The target is a 4'-phosphopantetheinyl transferase superfamily protein from Mycoplasmatota, and the sequence used here may be one domain of it. The binder is a 113-residue nanobody (VHH).

Target sequence: MNIGVDLVELNRFSSKNEKFFKRFMHEEEFAKFSQLNSKNQKIVYAASIWGIKEAMFKADNNYAKFAEFYIQRDENDQFWVHPNFDITISHTGRLLVAIVSKKNK

Starting nanobody: EVQLVESGGGVVQPGGSLRLSCVASRIDVELLRIAWYRQTPGNQRDWLATINLLDSRRYADSVKGRFTVSRDNAKNTVYLQMNSLRPEDTALYYCRDYYYDYWGQGTLVTVSS

Predicted structure:
């Protein structure tokens, strides 16, 4: 089964520094992260990137070098998209869940 | 260049315990995904346990409940605590990082009467 899931506690990102975020964010993702004005927006963005990439790694271990690839937004900036995965996230309270499904395999 | 060095192997009786260490150099271990593997002669390396950057831990079914992986950032070290050891746990034990694909040289564990 080519499905990956990750459950993320949002609070895990509130005390992390730039060096930590750059470990799993592609340069373009970190640039967008840095432009967010709200601490809550930054935390949700970081948790989304981490959760999606961890779920992708669980589904396909070739996706181990998180800073070397990026996750796109669709044309309306509503959904996370990747050419090789279907992606969905949901968050409530202090938790975020990311689910990915590998396409064509 | 990043280096991983395993230590803590030795000879132990069945039912005994050992703690293996994987010391990282030239990079903070908190920034790595580290896994433990073991290998017997003539066989592939078997995955045992993994710890990620957020301290989430995963285990192979064969060691779940007996082995525990942990990290000490102050000592730049990942540990594998091995309890209730059995003769079939006799192997050369390696740590591996997934970011640079580096392996340590291994530390030998022998479980025998």
């Amino acid at each position: 089964m080519n499905i990956g899931v990750d459950l993320v506690e949002l609070n895990r990102f509130s005390s992390k520094n730039e060096k930590f975020f750059k470990r799993f964010m592609h340069e373009e993702e970190f640039a967008k992260f840095s432009q967010l004005n709200s601490k809550n927006q930054k935390i949700v963005y970081a948790a989304s990137i981490w959760g999606i990439k961890e779920a992708m790694f669980k589904a396909d271990n070739n996706y181990a070098k998180f800073a070397e690839f990026y996750i796109q937004r669709d044309e309306n900036d509503q959904f996370w998209v990747h050419p090789n995965f279907d992606i969905t996230i949901s968050h409530t309270g202090r938790l975020l869940v990311a689910i990915v499904s590998k396409k064509n395999k | 260049e990043v280096q991983l060095v395993e230590s803590g192997g030795g000879v132990v009786q069945p039912g005994g315990s050992l703690r293996l260490s994987c010391v990282a150099s030239r990079i903070d271990v908190e920034l790595l995904r580290i896994a433990w593997y073991r290998q017997t002669p003539g066989n592939q390396r078997d995955w045992l346990a993994t710890i990620n950057l957020l301290d989430s831990r995963r285990y192979a079914d064969s060691v779940k409940g007996r082995f525990t992986v942990s990290r000490d950032n102050a000592k730049n070290t990942v540990y594998l605590q091995m309890n209730s050891l059995r003769p079939e746990d006799t192997a050369l034990y390696y740590c591996r990082d997934y970011y640079y694909d580096y392996w340590g040289q291994g530390t030998l564990v022998t479980v025998s009467s």

The site is mostly helical. It combines the target's aromatic F13, F20, F24, W50, F57 and F66 with basic R12, K19, R23 and K58 and acidic E54, while loops contribute K16, A64 and K65. The nanobody meets it with all three binding loops, CDR1, CDR2 and CDR3. Numbering runs sequentially along each chain and follows no antibody scheme.

All structures here are models, and the effects on binding are computed estimates that no experiment has tested. Each design is made from and compared with the baseline, the best sequence so far, which is initially the starting nanobody.

## Design 1: Y99L

The binder's Y99, in CDR3, rests against target R23. Replacing it with leucine is predicted to be strongly deleterious, and the baseline stays. The mutant cannot be placed reliably on the target. An aromatic ring can lie along an arginine side chain, and the starting interface may depend on that support.

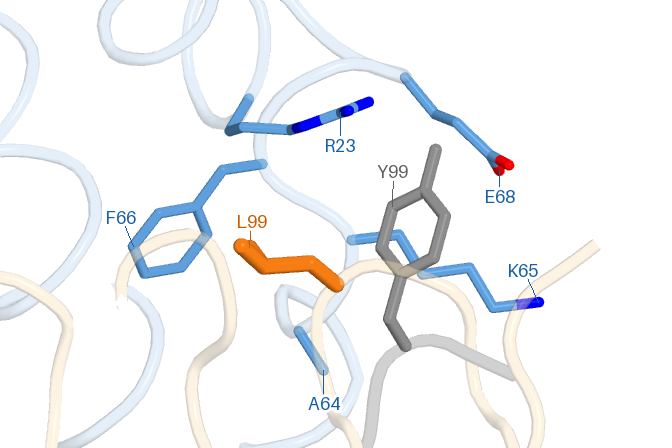
Y99L near target R23, A64, K65 and F66, with the old side chain in gray, the new one in orange and target residues in blue. The close-ups each come from a single predicted structure, whose polar contacts are dashed; the text counts only contacts that most of the models share.

## Design 2: R33Y

R33 in CDR1 forms a salt bridge with target E54 and contacts target F57. With tyrosine here, computed binding is essentially unchanged, so the mutation is not kept. Y33 hydrogen bonds to E54 and lies against the target's W50, F57 and F66, while binder D101 loses its salt bridge to target K65. The added aromatic contact may roughly offset the lost charge pairs.

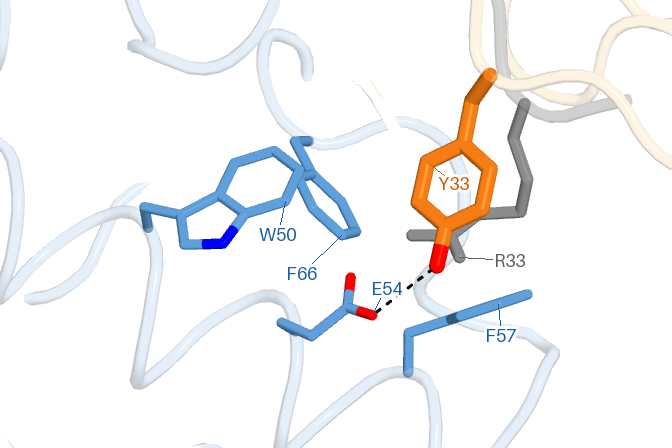
R33Y with target W50, E54, F57 and F66.

## Design 3: L53K

L53 in CDR2 nestles among target F20, R23 and W50. Lysine in its place is predicted to destabilize the complex severely and is dropped. No dependable bound arrangement emerges. A positive charge probably sits poorly in this largely nonpolar spot, especially beside an arginine.

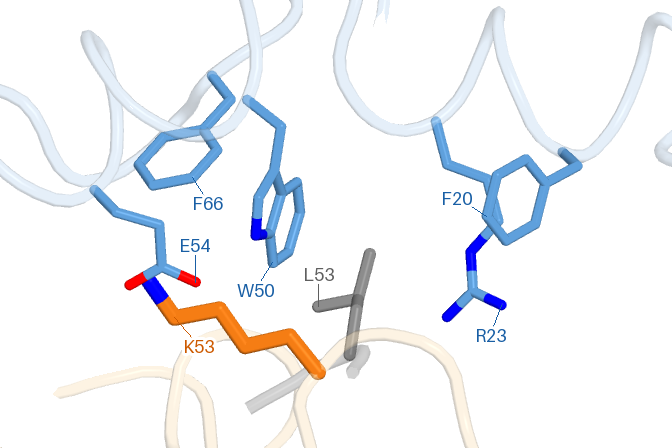
L53K with target F20, R23, W50, E54 and F66.

## Design 4: Y100D

Y100 in CDR3 only grazes target R23. The aspartate mutant is expected to be a stronger binder and becomes the baseline. D100 also makes just slight contact with R23, and the salt bridge from binder D101 to target K65 disappears, so direct contacts do not explain the gain. A negative charge near this basic surface may help at longer range.

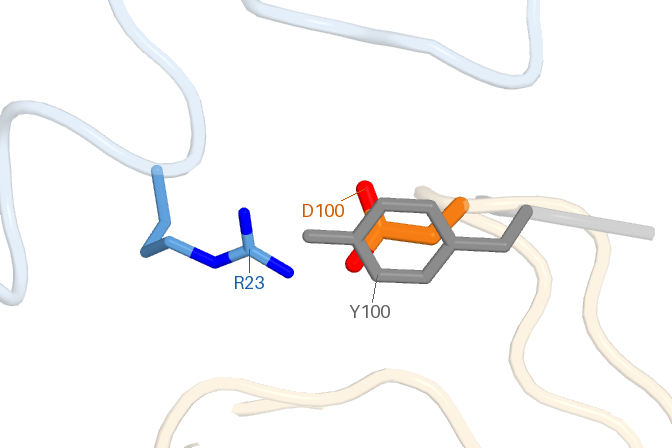
Y100D beside target R23.

## Design 5: D55G, S56D and Y99L

In CDR2, D55 forms a salt bridge with target R12 and S56 has no consistent partner. In the current baseline, Y99 of CDR3 contacts target R23 and F66. Together the three mutations are predicted to stabilize the complex, and all are carried forward with Y100D.

The R12 salt bridge passes to D56, leaving G55 with only a glancing contact, and L99 keeps both of the tyrosine's partners. Elsewhere, binder D97 gains a salt bridge to target R23, binder R33 reaches target F66, and binder D101 leans on target K65. No single mutation can take the credit. Y99L was very costly in the starting sequence, so its effect seems to depend on the residues around it.

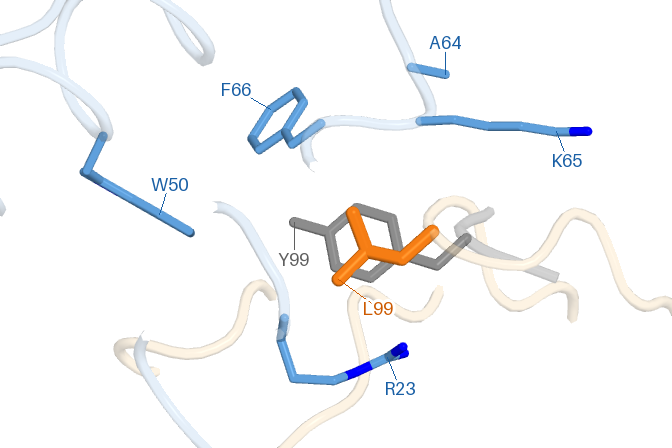
Y99L with target R23, W50, A64, K65 and F66.

## Design 6: L53E

Glutamate replaces the CDR2 leucine that sits against target F20, R23 and W50. Computed binding goes down sharply, and the baseline keeps L53. The model finds no convincing way to dock the mutant. Glutamate could in principle pair with R23, but both charge signs have now fared badly, which suggests that nonpolar contact with the two rings matters more.

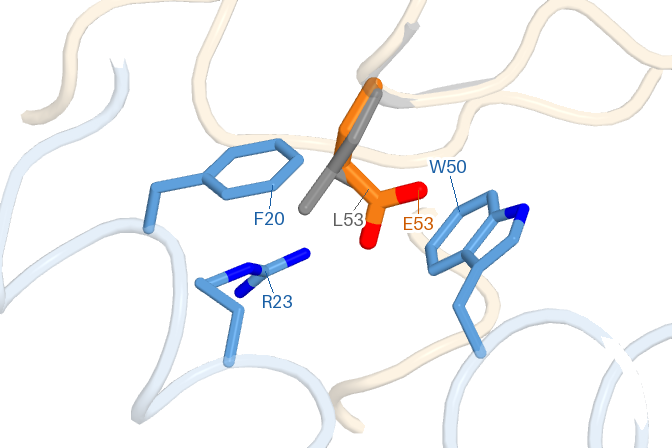
L53E with target F20, R23 and W50.

## Design 7: N52Y, G55R and D100H

In CDR2, N52 contacts target W50 and hydrogen bonds to target E54, while G55 brushes target R12. In CDR3, D100 now forms a salt bridge with target R23. The triple mutant is expected to be a much weaker binder and is set aside. Its position on the target is uncertain. Tyrosine may crowd W50, arginine may repel R12, and histidine removes a negative partner for R23, but these effects cannot be separated.

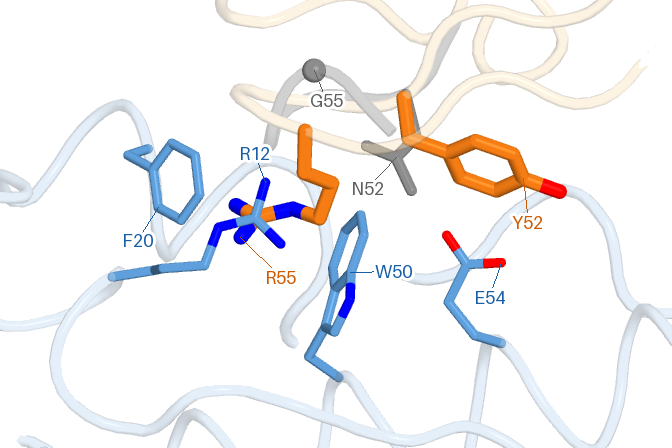
N52Y and G55R, laid onto the baseline pose, with target R12, F20, W50 and E54.

## Design 8: D56K

This mutation reverses the charge of D56, the CDR2 residue paired with target R12. It is predicted to be highly deleterious, so D56 stays. K56 makes only faint contact with target D6 and L7. The likely cost is losing the salt bridge while bringing a positive charge into the neighborhood of R12.

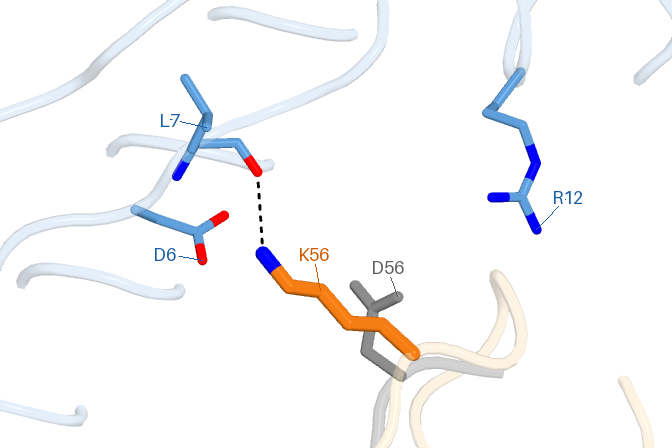
D56K with target D6, L7 and R12.

## Design 9: L31S

L31 in CDR1 lies against target K19, F20 and R23, and its backbone hydrogen bonds to R23. With serine, computed binding falls steeply, and the baseline is unchanged. The complex cannot be modeled with confidence. Serine has the same backbone groups, so the loss probably comes from removing the nonpolar side chain that covers F20 and the hydrocarbon stems of K19 and R23.

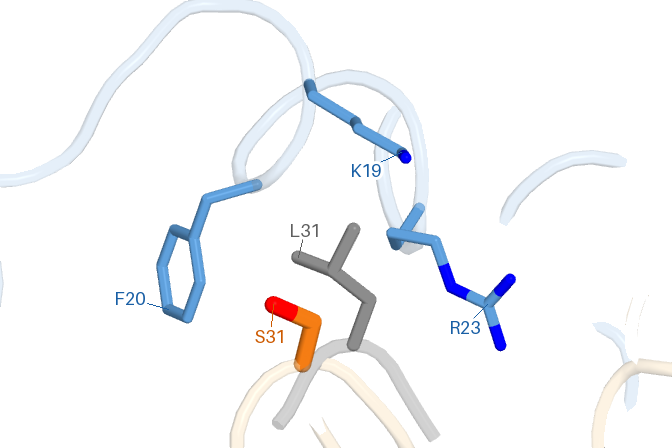
L31S with target K19, F20 and R23.

## Design 10: D56E

The binder's D56, salt-bridged to target R12, becomes glutamate, which has the same charge and is one carbon longer. This design is expected to be a weaker binder and is not kept, though the drop is smaller than with lysine. E56 no longer pairs with R12 and instead approaches the negatively charged target D6. Reach appears to matter here as well as charge.

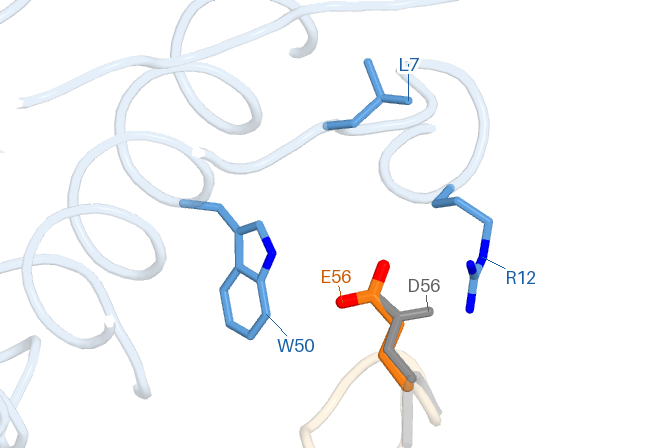
D56E with target L7, R12 and W50.

## Design 11: L54I

L54 in CDR2 contacts target R12, F13, F20 and W50, and its backbone hydrogen bonds to R12. Swapping it for its isomer isoleucine is predicted to destabilize the complex greatly, so leucine remains. I54 keeps the hydrogen bond and the other partners but loses F20. Isoleucine branches closer to the backbone and probably fills this aromatic cluster less well, although the visible change is modest for so large an effect.

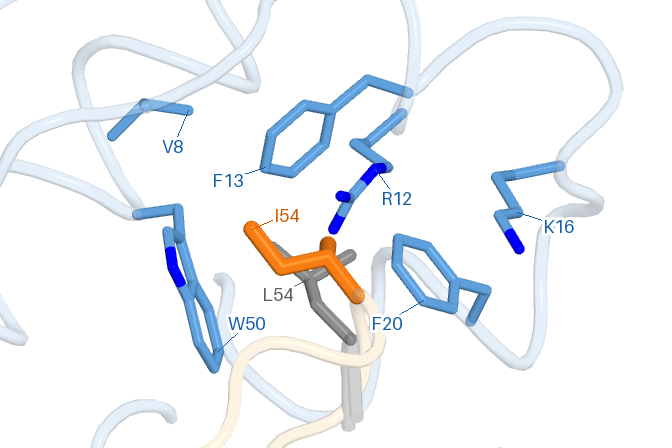
L54I with target V8, R12, F13, K16, F20 and W50.

## Design 12: L54I, D97Q and D100F

L54I again alters the leucine that contacts target R12, F13, F20 and W50. The other mutations replace the CDR3 aspartates that form salt bridges with target R23. Computed binding goes far down, and none of the three is kept.

The nanobody shifts on the target. I54 now meets F20, F24 and W50, while Q97 and F100 find no lasting partners. Binder L31 leaves target K19 and F20, binder I27 leaves R23, and binder R71 comes close to the like charge of R23. Because L54I is very costly alone, this design cannot show how much the aspartates contribute.

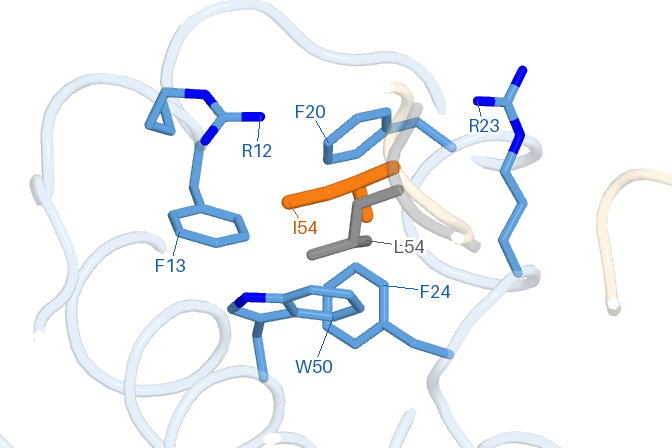
L54I, with the baseline laid onto the new pose, near target R12, F13, F20, R23, F24 and W50.

## Design 13: G55W

G55 in CDR2 makes only a passing contact with target R12. Tryptophan here is predicted to be strongly deleterious and is discarded. W55 scarcely reaches R12 either, so the contacts offer no explanation. Its bulk may disturb the loop that positions the binder's L54 and D56, which the smaller glycine and the original aspartate may accommodate more easily.

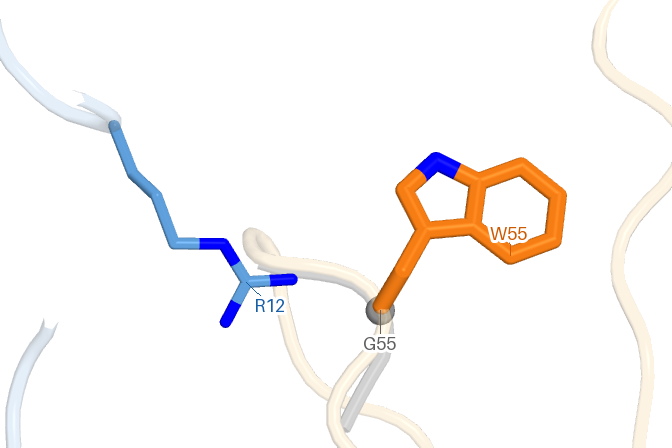
G55W beside target R12.

## Design 14: L32D, Y98I and L99N

L32 in CDR1 skims target R23. In CDR3, Y98 contacts target F57 and A64, and L99 contacts target R23 and F66. The combination is expected to be a far weaker binder, and the baseline stands.

D32 gains a salt bridge to R23, but I98 keeps only A64, and N99 is left with marginal contacts. Binder I27 and L31 no longer lie against R23. Binder R33 trades its salt bridge with target E54 for a hydrogen bond to the backbone of A64. The new charge pair apparently cannot repay these losses, though no one mutation can be blamed.

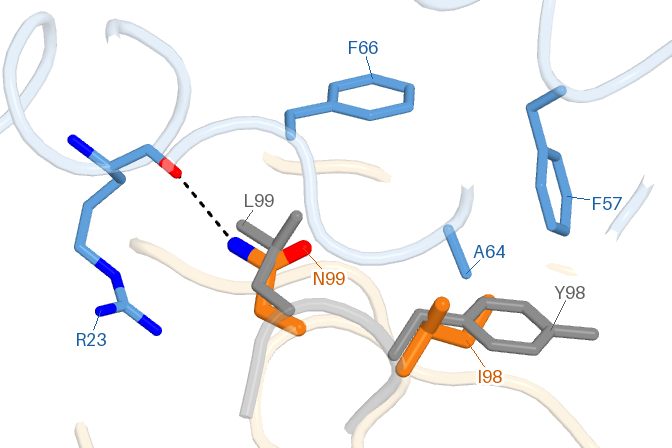
Y98I and L99N with target R23, F57, A64 and F66.

## Design 15: L31K

Lysine replaces L31, the CDR1 residue that covers target K19, F20 and R23. The change is predicted to destabilize the complex markedly and is not adopted.

The nanobody moves, and K31 only just reaches target K22 and R23. Binder E30 gains a salt bridge to target K19, but the hydrogen bond from binder N52 to target E54 is lost, as is the contact of binder R33 with target F66. As with serine, the missing nonpolar fit is the likely problem, perhaps worsened by repulsion from the basic neighbors.

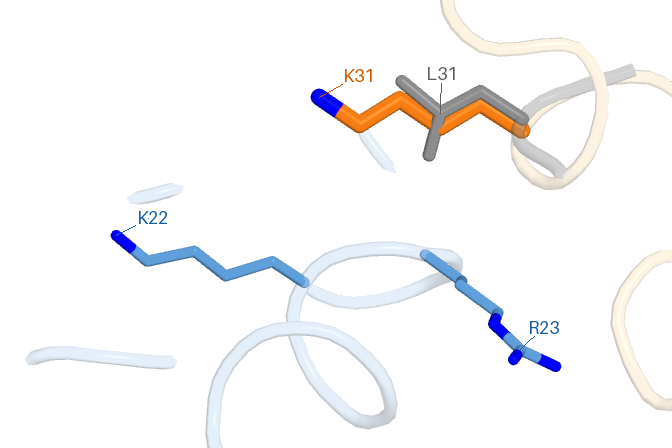
L31K, with the baseline laid onto the new pose, near target K22 and R23.

## Design 16: L53F

Phenylalanine offers a larger nonpolar side chain where CDR2's L53 meets target F20, R23 and W50. Computed binding goes down heavily, and L53 is retained. The model gives no trustworthy placement for this mutant. Taken with the lysine and glutamate results, this suggests a snug space that needs leucine's size and shape as well as its nonpolar character.

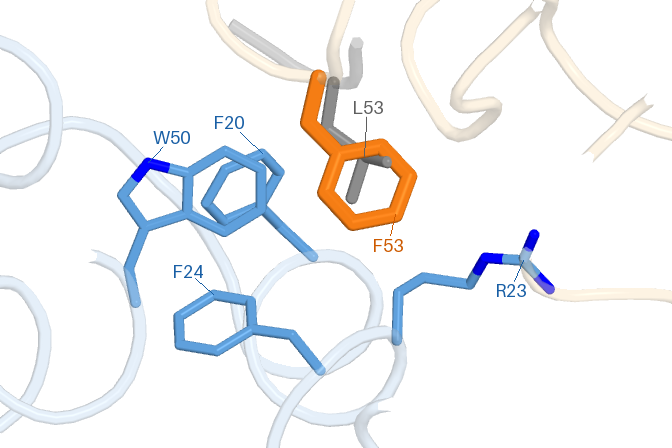
L53F with target F20, R23, F24 and W50.

## Design 17: L54D, G55E and Y98A

In CDR2, L54 sits among target R12, F13, F20 and W50, and G55 lightly touches R12. In CDR3, Y98 rests on target F57 and A64. Mutating all three is predicted to be severely deleterious, so the baseline holds. The binding mode is unresolved. A charge in the aromatic cluster is a plausible cause, since even isoleucine is poorly tolerated at position 54, but the individual effects are unknown.

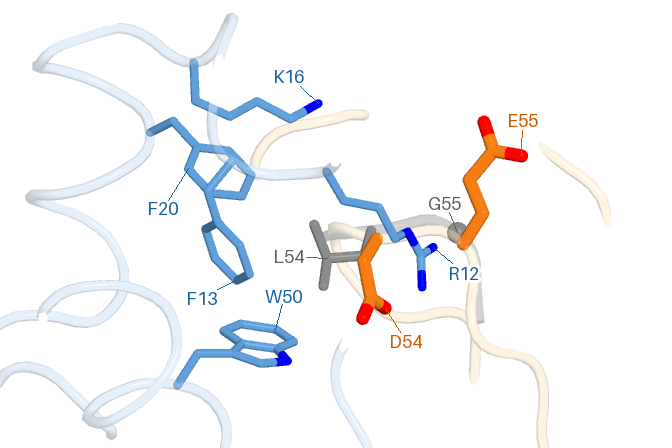
L54D and G55E, laid onto the baseline pose, with target R12, F13, K16, F20 and W50.

## Design 18: Y98E

Y98, the CDR3 ring against target F57 and A64, becomes glutamate. The mutation is predicted to be neutral, and the baseline keeps tyrosine. E98 has only light contact with target F57, A64 and K65, and binder I27 loses its contact with target R23. Either the ring contributes little, or a negative charge near K65 compensates for its removal.

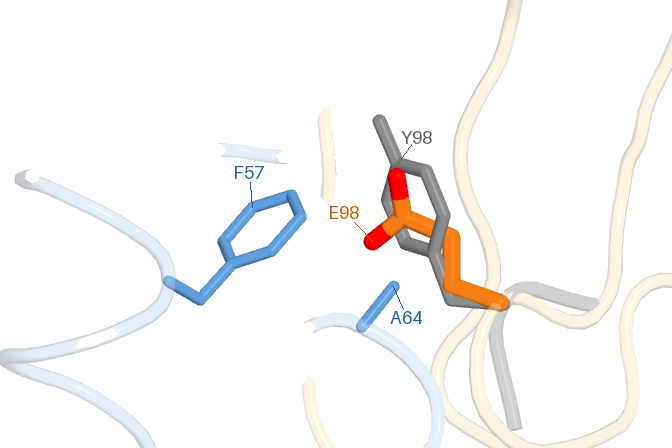
Y98E with target F57 and A64.

## Design 19: R33Y

In the current baseline, R33 of CDR1 forms a salt bridge with target E54 and contacts target F57 and F66. With tyrosine, computed binding goes up, and this design becomes the baseline.

Y33 lies against target W50, E54 and F66 and hydrogen bonds to E54. Its ring suits the aromatic neighbors, while its hydroxyl can still give the carboxylate a polar partner. The same mutation was neutral in design 2, where it came with loss of the salt bridge between binder D101 and target K65. That bridge is already absent here, which may account for the difference, as may the other changes in CDR2 and CDR3.

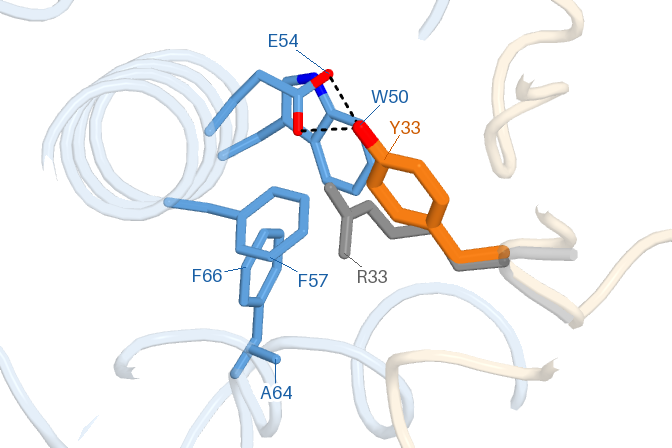
R33Y with target W50, E54, F57, A64 and F66.

## The final design

Design 19 is the best overall, carrying R33Y, D55G, S56D, Y99L and Y100D. It is expected to be a much stronger binder than the starting nanobody, and its interface is modeled with confidence.

Final nanobody: EVQLVESGGGVVQPGGSLRLSCVASRIDVELLYIAWYRQTPGNQRDWLATINLLGDRRYADSVKGRFTVSRDNAKNTVYLQMNSLRPEDTALYYCRDYLDDYWGQGTLVTVSS

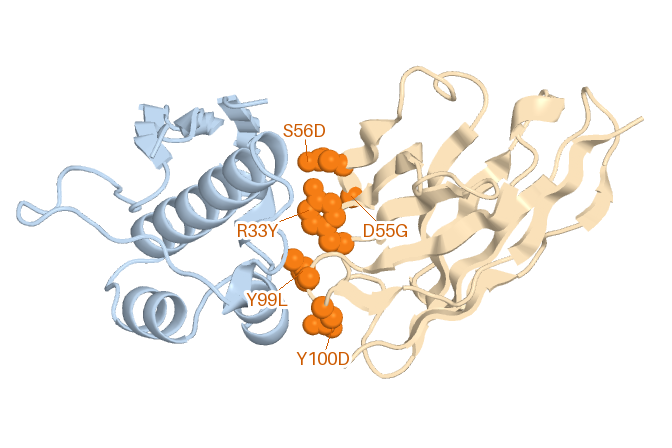
The final complex, with the target in pale blue, the binder in pale orange and side chains that differ from the start as orange spheres.

## What this target wants

The predictions favor a closely fitted nonpolar core of binder L31, L53 and L54, gathered around target F20 and extending to F13 and W50. L31 and L54 also make backbone hydrogen bonds to target R23 and R12, respectively. Every substitution tried at these leucines carries a large predicted cost, including nonpolar ones at 53 and 54. Beside this core, tyrosine at binder position 33 is favored in the final sequence, where it combines aromatic contact with a hydrogen bond to target E54, a partner it shares with binder N52.

Around the core, the models favor well-placed aspartates: binder D56 pairs with target R12, and binder D97 and D100 pair with target R23, although D97 is never tested alone. Binder position 55 appears best kept small. Position 98 accepts either tyrosine or glutamate, while leucine at 99 is tolerated only alongside the other mutations.

The predictions argue against charge or altered shape at the core leucines, bulk at position 55, and a positive or longer acidic side chain at 56. They also show that a mutation's effect can change with its background, as it does for Y99L and R33Y.